Biochemist: The starting design is an antibody Fv against a HicA-family toxin from a toxin-antitoxin system.

Target: MKYSELEKKLKEFGCFDTGKQVNGHPLWFSPITEKRFKMSNHKSKEVATGTLKSILKDAGINNN

Starting design: VH: EVQLVQSGAEVKKPGESLKISCKGSGYTFENDRIGWVRQMPGKGLEWMGDIYPYYEYEYYSEKFKVQVTISADKSISTAYLQWSSLKASDTAMYYCARHKKGGGGAMDYWGQGTLVTVSS VL: DIVMTQTPLSLSVTPGQPASISCRSSQSLVISDGRTRLHWYLQKPGQSPQLLIYEASNRYEGVPDRFSGSGSGTDFTLKISRVEAEDVGVYYCMQSLRIPATFGQGTKVEIK

Here is the predicted structure of the unmutated complex.
């Protein structure tokens, strides 16, 4: 799954880009967990399997 | 005590603009999401969109996305719902509601509603 | 969009008797930590909606304990153990998992 595809999935659940960055990574927010998490500016890159699991956990979204 | 107070009822003609307000008190306004809900006469509830005042981020139901603008002014603890050109089909009761902290999107405090009547 | 289907759409209840309202979603409402994005509201005649139950089973503060919510996945139930005159109104379920948030059609509860 590319970061662009992950962003689309996250937005369906109400997650959004806060406009802030941490170490050059865009900081996103999940209304589900009320947590912030790092995404990537490289939208066409594949998300590593471990990174995908971590992001979905922080967002509160099941990986089906 | 938490309160959401909405602006008063409006009677408008098709094509006119309108901005209605929802003022929050008794909590830190910017920390909680505010949603707008429409209820057409004799009908059920429809979610229109939410705003996160802290992030200045709003999102909409696709049905309403081009018809209304949701905004907030944190300095006066107020959210807004705005039409640039009203239609007769916009006749409805409009509620603002605060999302409960840790409530998973549940809305715990509701404004009293603003009745908007659009007729020629 | 997630479709929320309530049954019945209308319910006439003798005072002091139980009432049960069903809500079914077109998709599962469970998030990764097992919590459920399903909420119940009551709109009394001439009033704004009020929150009764959040996340399927949590009673909102100040809500009488005769109200209870249950269910998971796609099937949910609101129960009123003993209906009182003040319980008259329209009951709505709502999902908050996916945009757009969506409500059921409403269930009108009346006293007969």
């Amino acid at each position: 799954m590319k970061y662009s595809e992950l962003e689309k999935k996250l937005k369906e659940f109400g997650c959004f880009d806060t406009g802030k960055q941490v170490n050059g990574h865009p900081l996103w927010f999940s209304p589900i967990t009320e947590k912030r998490f790092k995404m990537s500016n490289h939208k066409s890159k594949e998300v590593a399997t471990g990174t995908l699991k971590s992001i979905l956990k922080d967002a509160g979204i099941n990986n089906n | 005590e938490v309160q959401l107070v909405q602006s008063g009822a409006e009677v408008k003609k098709p094509g006119e603009s309108l901005k209605i307000s929802c003022k929050g008190s008794g909590y830190t306004f910017e920390n909680d999401r505010i949603g707008w809900v429409r209820q057409m006469p004799g009908k059920g509830l429809e979610w229109m969109g939410d705003i996160y005042p802290y992030y200045e981020y709003e999102y909409y139901s696709e049905k309403f996305k081009v018809q209304v603008t949701i905004s907030a002014d944190k300095s006066i603890s107020t959210a807004y719902l705005q039409w640039s050109s009203l239609k007769a089909s916009d006749t409805a009761m409009y509620y603002c509601a605060r999302h409960k902290k840790g409530g998973g999107g549940a809305m715990d405090y509701w404004g009293q509603g603003t009745l908007v009547t659009v007729s020629s | 969009d997630i479709v929320m289907t309530q049954t019945p759409l209308s319910l006439s209840v003798t005072p002091g008797q139980p009432a049960s309202i069903s809500c079914r979603s077109s998709q599962s409402l469970v998030i990764s930590d097992g919590r459920t994005r399903l909420h119940w509201y009551l709109q009394k005649p001439g009033q704004s909606p009020q929150l009764l139950i959040y996340e399927a089973s949590n009673r909102y503060e100040g809500v009488p304990d005769r109200f209870s919510g249950s269910g998971s996945g796609t099937d949910f139930t609101l129960k009123i153990s003993r209906v009182e005159a003040e319980d008259v109104g329209v009951y709505y379920c709502m999902q908050s998992l996916r945009i757009p948030a969506t409500f059921g059609q409403g269930t009108k509860v009346e006293i007969k």

How does it sit?

Structural biologist: With each chain numbered sequentially, heavy-chain Tyr52, Tyr55 and Tyr57 in CDR-H2 gather around target Phe16, while CDR-H3 reaches target Glu34. CDR-L1 meets target Ile32, Gly60 and Asn62, and CDR-L3 lies against target Glu12, Phe13 and Gly14. All structures and binding changes here are computed predictions, not measurements.

Biochemist: What does light-chain p.Arg98Trp do in the first trial?

Structural biologist: It is computed to be unfavorable. The CDR-L3 arginine forms a salt bridge with target Glu12 and rests against target Phe13. Tryptophan removes the charge and adds bulk, but this variant cannot be placed reliably, so its contacts are unknown.

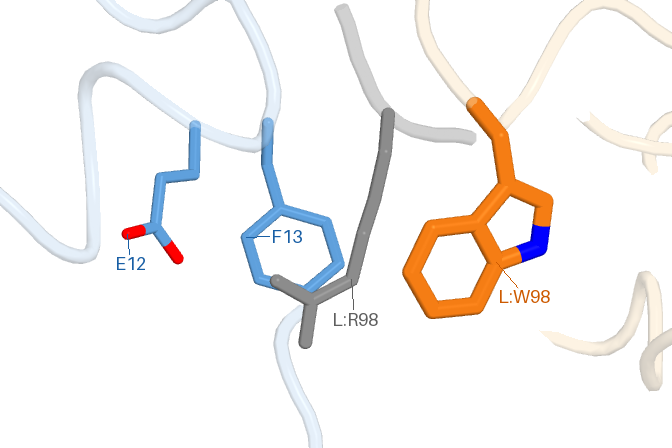
Light-chain p.Arg98Trp beside target Glu12 and Phe13, with the old side chain gray, the new one orange and target residues blue. These views use one predicted model apiece and draw its polar contacts as dashes; a bond that most other predictions lack is treated as absent in the text.

Biochemist: And light-chain p.Arg98Lys?

Structural biologist: This is predicted to be advantageous and becomes the running best. Lysine keeps the positive charge and lies against both helix residues, target Glu12 and Phe13. The salt bridge is absent here, as is a hydrogen bond from light-chain Ser32 to target Asn62, so the contacts do not readily explain the gain.

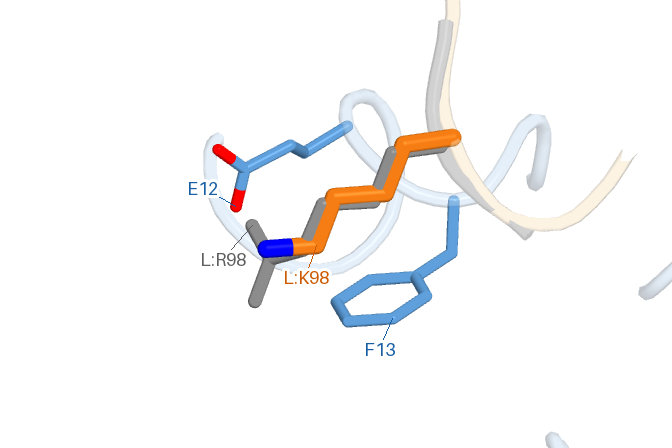
Light-chain p.Arg98Lys beside target Glu12 and Phe13.

Biochemist: What about heavy-chain p.Tyr55Trp with light-chain p.Arg35Tyr?

Structural biologist: The pair is computed to be unfavorable. Tryptophan spreads farther, reaching target Lys20, but loses tyrosine's hydrogen bond to target Arg36. Light-chain position 35 loses its hydrogen bond to the backbone of target Ile32. This trial cannot separate their effects.

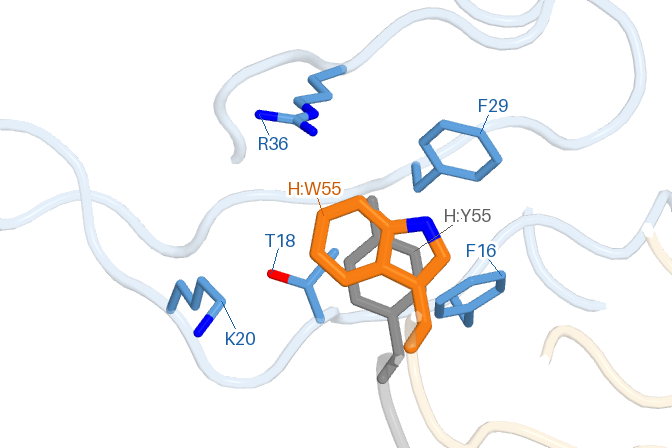
Heavy-chain p.Tyr55Trp among target Phe16, Thr18, Lys20, Phe29 and Arg36.

Biochemist: How do light-chain p.Ser32His and p.Leu97Ser fare together?

Structural biologist: They are predicted to be severely damaging. Beforehand, serine hydrogen-bonds to target Gly60 and leucine covers target Phe13. Crowding or lost hydrophobic contact could be responsible, but there is no dependable structure to judge from.

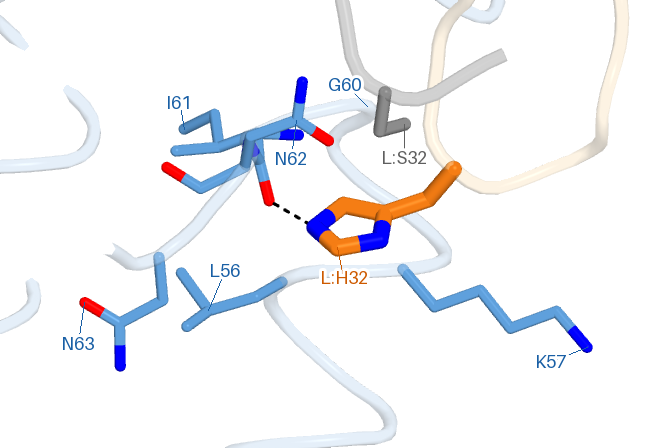
Light-chain p.Ser32His near target Lys57, Gly60 and Asn62.

Biochemist: And light-chain p.Ile99Ala?

Structural biologist: That is computed to be strongly unfavorable. The backbone hydrogen bond to target Glu12 survives, but packing against target Gly14 disappears, along with heavy-chain Tyr55's bond to target Arg36. Glycine has no side chain, so isoleucine probably fills space that alanine cannot.

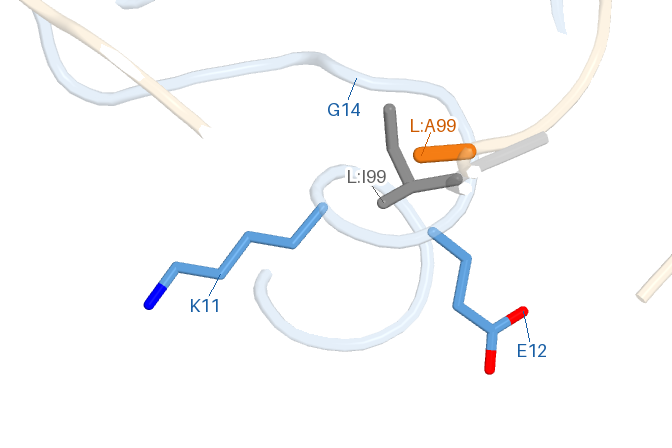
Light-chain p.Ile99Ala near target Lys11, Glu12 and Gly14.

Biochemist: What happens with heavy-chain p.Tyr57His?

Structural biologist: It is predicted to be tolerated, without gain, and is not kept. Histidine's ring takes over the contact with target Phe16, although heavy-chain Gly102 loses its hydrogen bond to target Glu34.

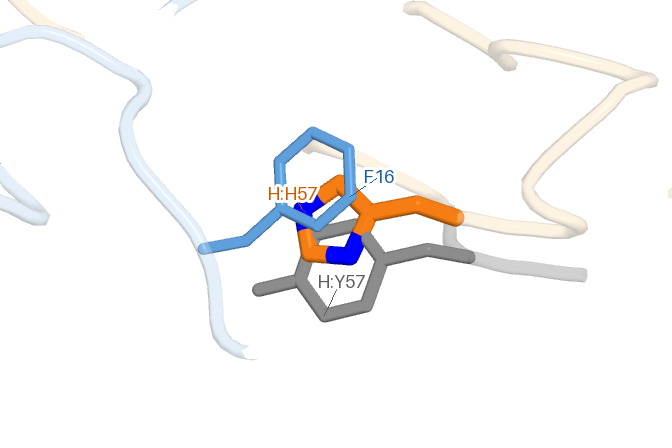
Heavy-chain p.Tyr57His beside target Phe16.

Biochemist: And heavy-chain p.Tyr55Gln?

Structural biologist: The substitution is predicted to be damaging. Tyrosine touches target Phe16, Thr18 and Phe29 and hydrogen-bonds to target Arg36. Glutamine retains only the first contact, suggesting that this patch needs a broad ring.

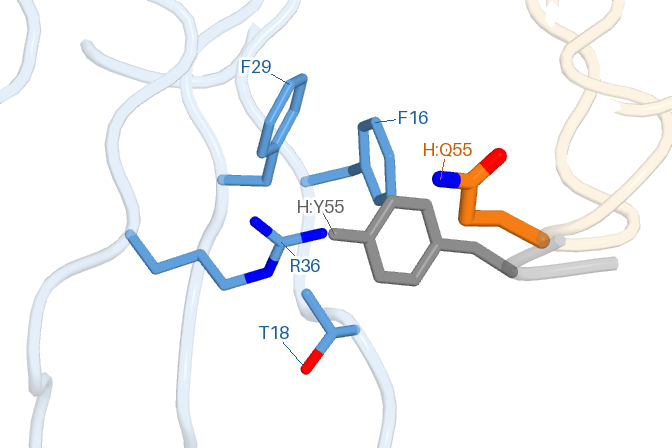
Heavy-chain p.Tyr55Gln among target Phe16, Thr18, Phe29 and Arg36.

Biochemist: What about heavy-chain p.Gly102His?

Structural biologist: It is computed to be neutral, so glycine stays. Histidine keeps the backbone hydrogen bond to target Glu34 and adds packing and a side-chain bond there. The cost of shedding water from these polar groups may cancel the benefit.

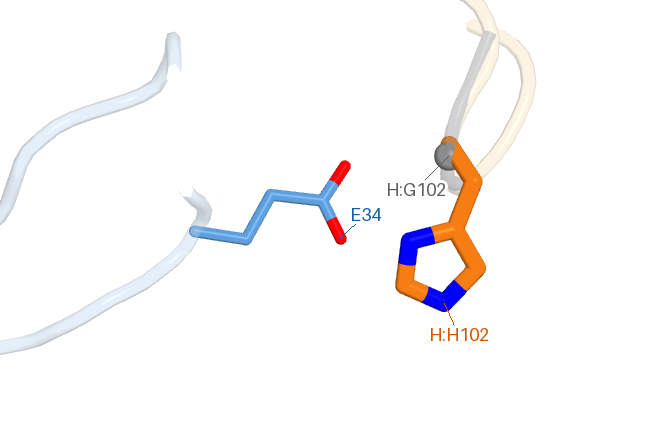
Heavy-chain p.Gly102His beside target Glu34.

Biochemist: How does heavy-chain p.Tyr57Met compare with the running best?

Structural biologist: It is computed to be unfavorable. Methionine still touches target Phe16, but a flexible chain may fit that aromatic surface less well than the flat ring of tyrosine or histidine.

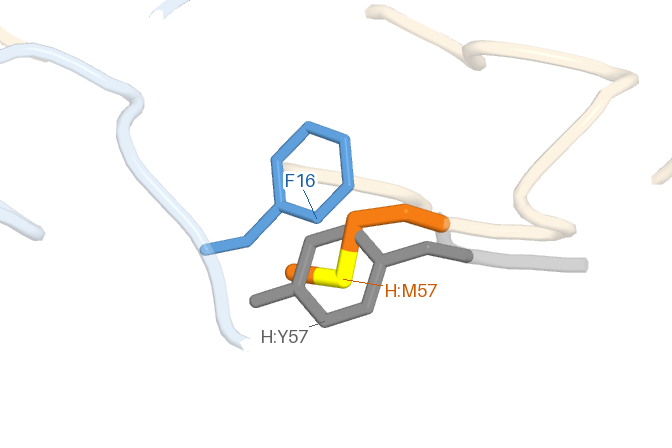
Heavy-chain p.Tyr57Met beside target Phe16.

Biochemist: And heavy-chain p.Tyr52Val?

Structural biologist: This is predicted to be damaging. The shorter valine keeps contact with target Phe16 but no longer reaches target Phe29. Heavy-chain Arg33 picks up target Pro31, while hydrogen bonds to target Glu34 and Gly60 vanish, suggesting a wider shift.

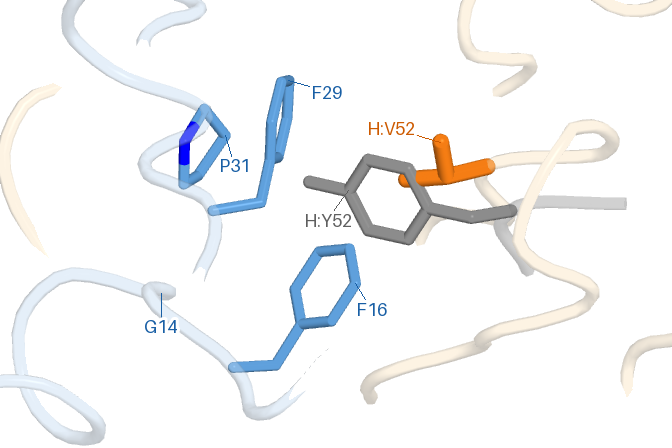
Heavy-chain p.Tyr52Val near target Phe16, Phe29 and Pro31.

Biochemist: What if heavy-chain p.Tyr52Val comes with light-chain p.Ser32Leu?

Structural biologist: Together they are computed to be unfavorable. Valine again misses target Phe29. Leucine trades serine's bonds to target Gly60 for packing against target Leu56, Ile61 and Asn62, plus a backbone bond to the last. Its own effect remains unclear.

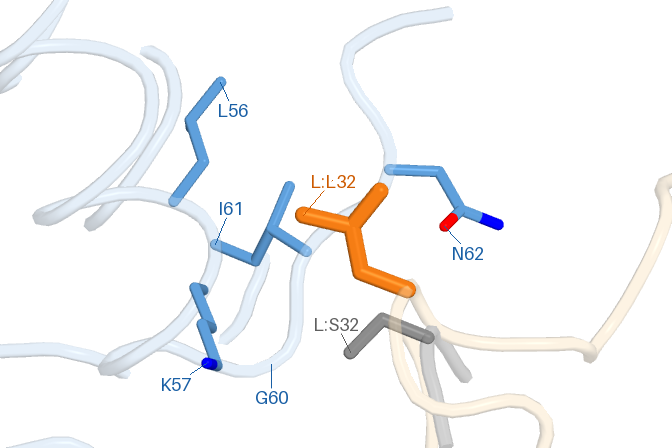
Light-chain p.Ser32Leu near target Leu56, Gly60, Ile61 and Asn62.

Biochemist: And light-chain p.Val30Asn?

Structural biologist: Predicted binding is essentially unchanged, and valine stays. Either residue only grazes target Asn62, which probably explains the indifference.

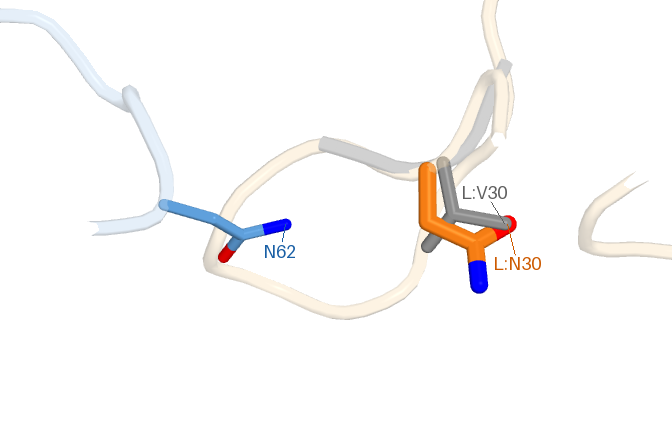
Light-chain p.Val30Asn near target Asn62.

Biochemist: What does light-chain p.Arg35Tyr do alone?

Structural biologist: It is predicted to be severely damaging. Arginine's hydrogen bond to the target Ile32 backbone goes, tyrosine finds no lasting contact, and light-chain Ser32 loses its backbone bond to target Gly60. A long hydrogen-bond donor seems important here. The earlier pairing suffers less, so heavy-chain Trp55 may partly compensate.

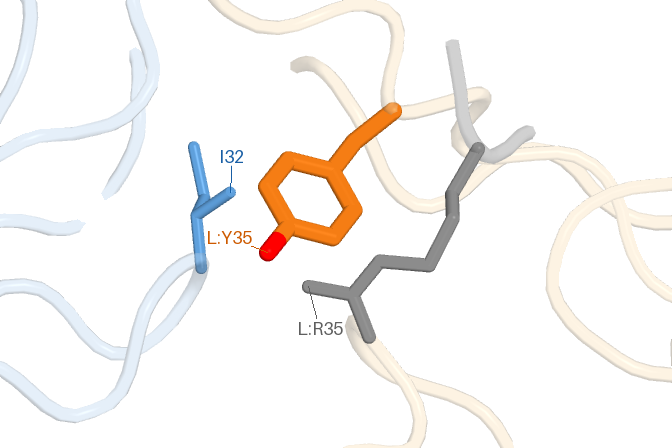
Light-chain p.Arg35Tyr near target Ile32.

Biochemist: And light-chain p.Ser32Leu alone?

Structural biologist: That is computed to be favorable and joins light-chain Lys98 in the running best. Leucine gives up serine's side-chain hydrogen bond to target Gly60 but keeps the backbone one, and adds packing against target Lys57 and Asn62. The broader nonpolar contact plausibly outweighs the lost hydroxyl.

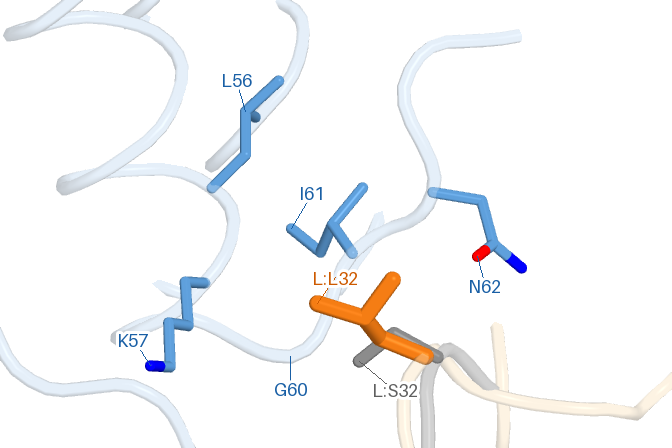
Light-chain p.Ser32Leu near target Lys57, Gly60 and Asn62.

Biochemist: How about heavy-chain p.Tyr52Trp?

Structural biologist: It is computed to be unfavorable. Tryptophan still spans target Phe16 and Phe29, but heavy-chain Gly102 loses its bond to target Glu34. Taken with valine, this suggests tyrosine is about the size that fits.

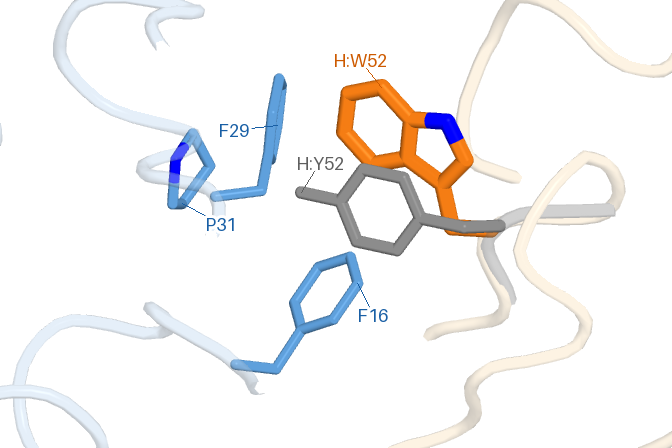
Heavy-chain p.Tyr52Trp near target Phe16, Phe29 and Pro31.

Biochemist: And heavy-chain p.Gly102Arg with light-chain p.Leu32Thr?

Structural biologist: The combination is predicted to be damaging. Arginine merely preserves glycine's backbone bond to target Glu34. Threonine stays on target Gly60 and Asn62 but exchanges target Lys57 for Ile61. Losing that helix contact may matter, though neither substitution is isolated.

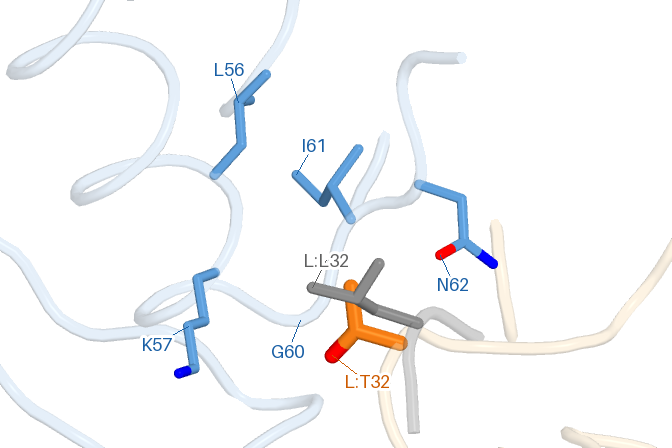
Light-chain p.Leu32Thr near target Lys57, Gly60, Ile61 and Asn62.

Biochemist: What about heavy-chain p.His99Tyr?

Structural biologist: It is predicted to be tolerated but brings no advantage, so histidine remains. Neither residue makes a consistent target contact from this CDR-H3 position.

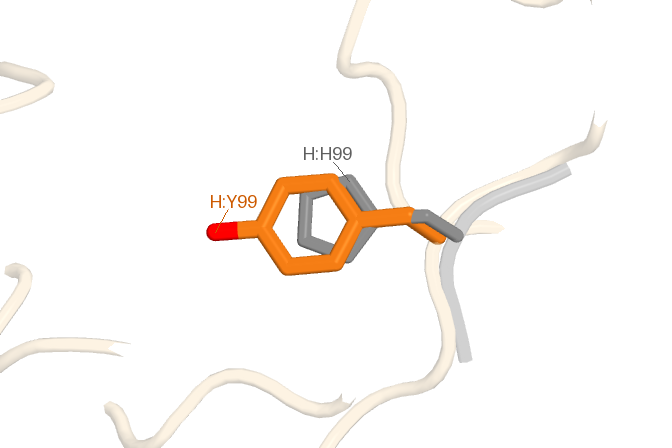
Heavy-chain p.His99Tyr, with no target residue close enough to draw.

Biochemist: And heavy-chain p.Tyr57His with p.Asp108Ala?

Structural biologist: This pair is predicted to be advantageous and enters the running best. Histidine keeps the contact with target Phe16, while position 108 has no steady contact before or after. Elsewhere, heavy-chain Glu30 gains a salt bridge to target Arg36, heavy-chain Asn31 meets target Glu34, and heavy-chain Tyr52 reaches target Pro31, although heavy-chain Gly102 loses its bond. Histidine alone is neutral in an earlier background, so alanine may help the loops settle differently, but it is never tested alone.

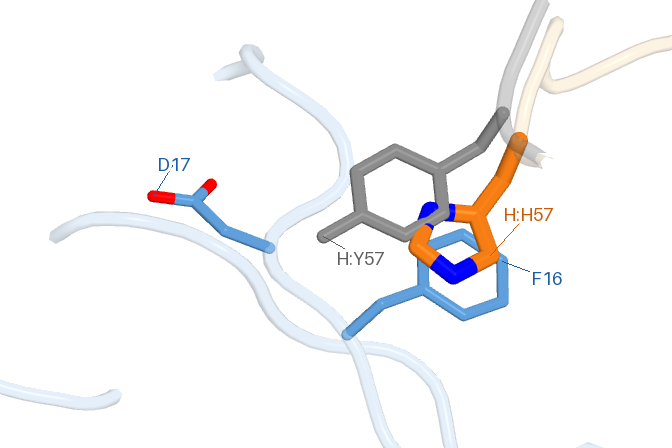
Heavy-chain p.Tyr57His near target Phe16 and Asp17.

Biochemist: Which design is best overall?

Structural biologist: The one carrying light-chain p.Ser32Leu and p.Arg98Lys with heavy-chain p.Tyr57His and p.Asp108Ala. It is computed to be far more favorable than the start, with a confidently predicted interface.

Final design: VH: EVQLVQSGAEVKKPGESLKISCKGSGYTFENDRIGWVRQMPGKGLEWMGDIYPYYEHEYYSEKFKVQVTISADKSISTAYLQWSSLKASDTAMYYCARHKKGGGGAMAYWGQGTLVTVSS VL: DIVMTQTPLSLSVTPGQPASISCRSSQSLVILDGRTRLHWYLQKPGQSPQLLIYEASNRYEGVPDRFSGSGSGTDFTLKISRVEAEDVGVYYCMQSLKIPATFGQGTKVEIK

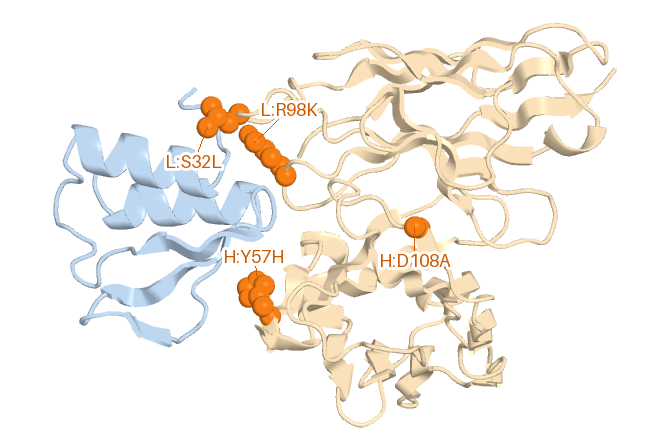
The whole final complex, with the target pale blue, the binder pale orange and side chains that differ from the start as orange spheres.

Biochemist: So what does this target want from a binder?

Structural biologist: The predictions favor rings around target Phe16 and Phe29: heavy-chain Tyr52, Tyr55, and histidine or tyrosine at 57. Alongside, heavy-chain Glu30 and Asn31 provide polar partners for target Arg36 and Glu34.

They also favor light-chain Leu32 against target Lys57, Gly60 and Asn62, light-chain Arg35 near target Ile32, and light-chain Ile99 over target Gly14. Light-chain Leu97 covers target Phe13, and light-chain Lys98 forms a salt bridge with target Glu12 in the final model.

They argue against valine or tryptophan at heavy-chain 52, losing the rings at heavy-chain 55 or 57, and light-chain Tyr35, Trp98 or Ala99. Extra contacts alone, as with heavy-chain His102, need not improve predicted binding.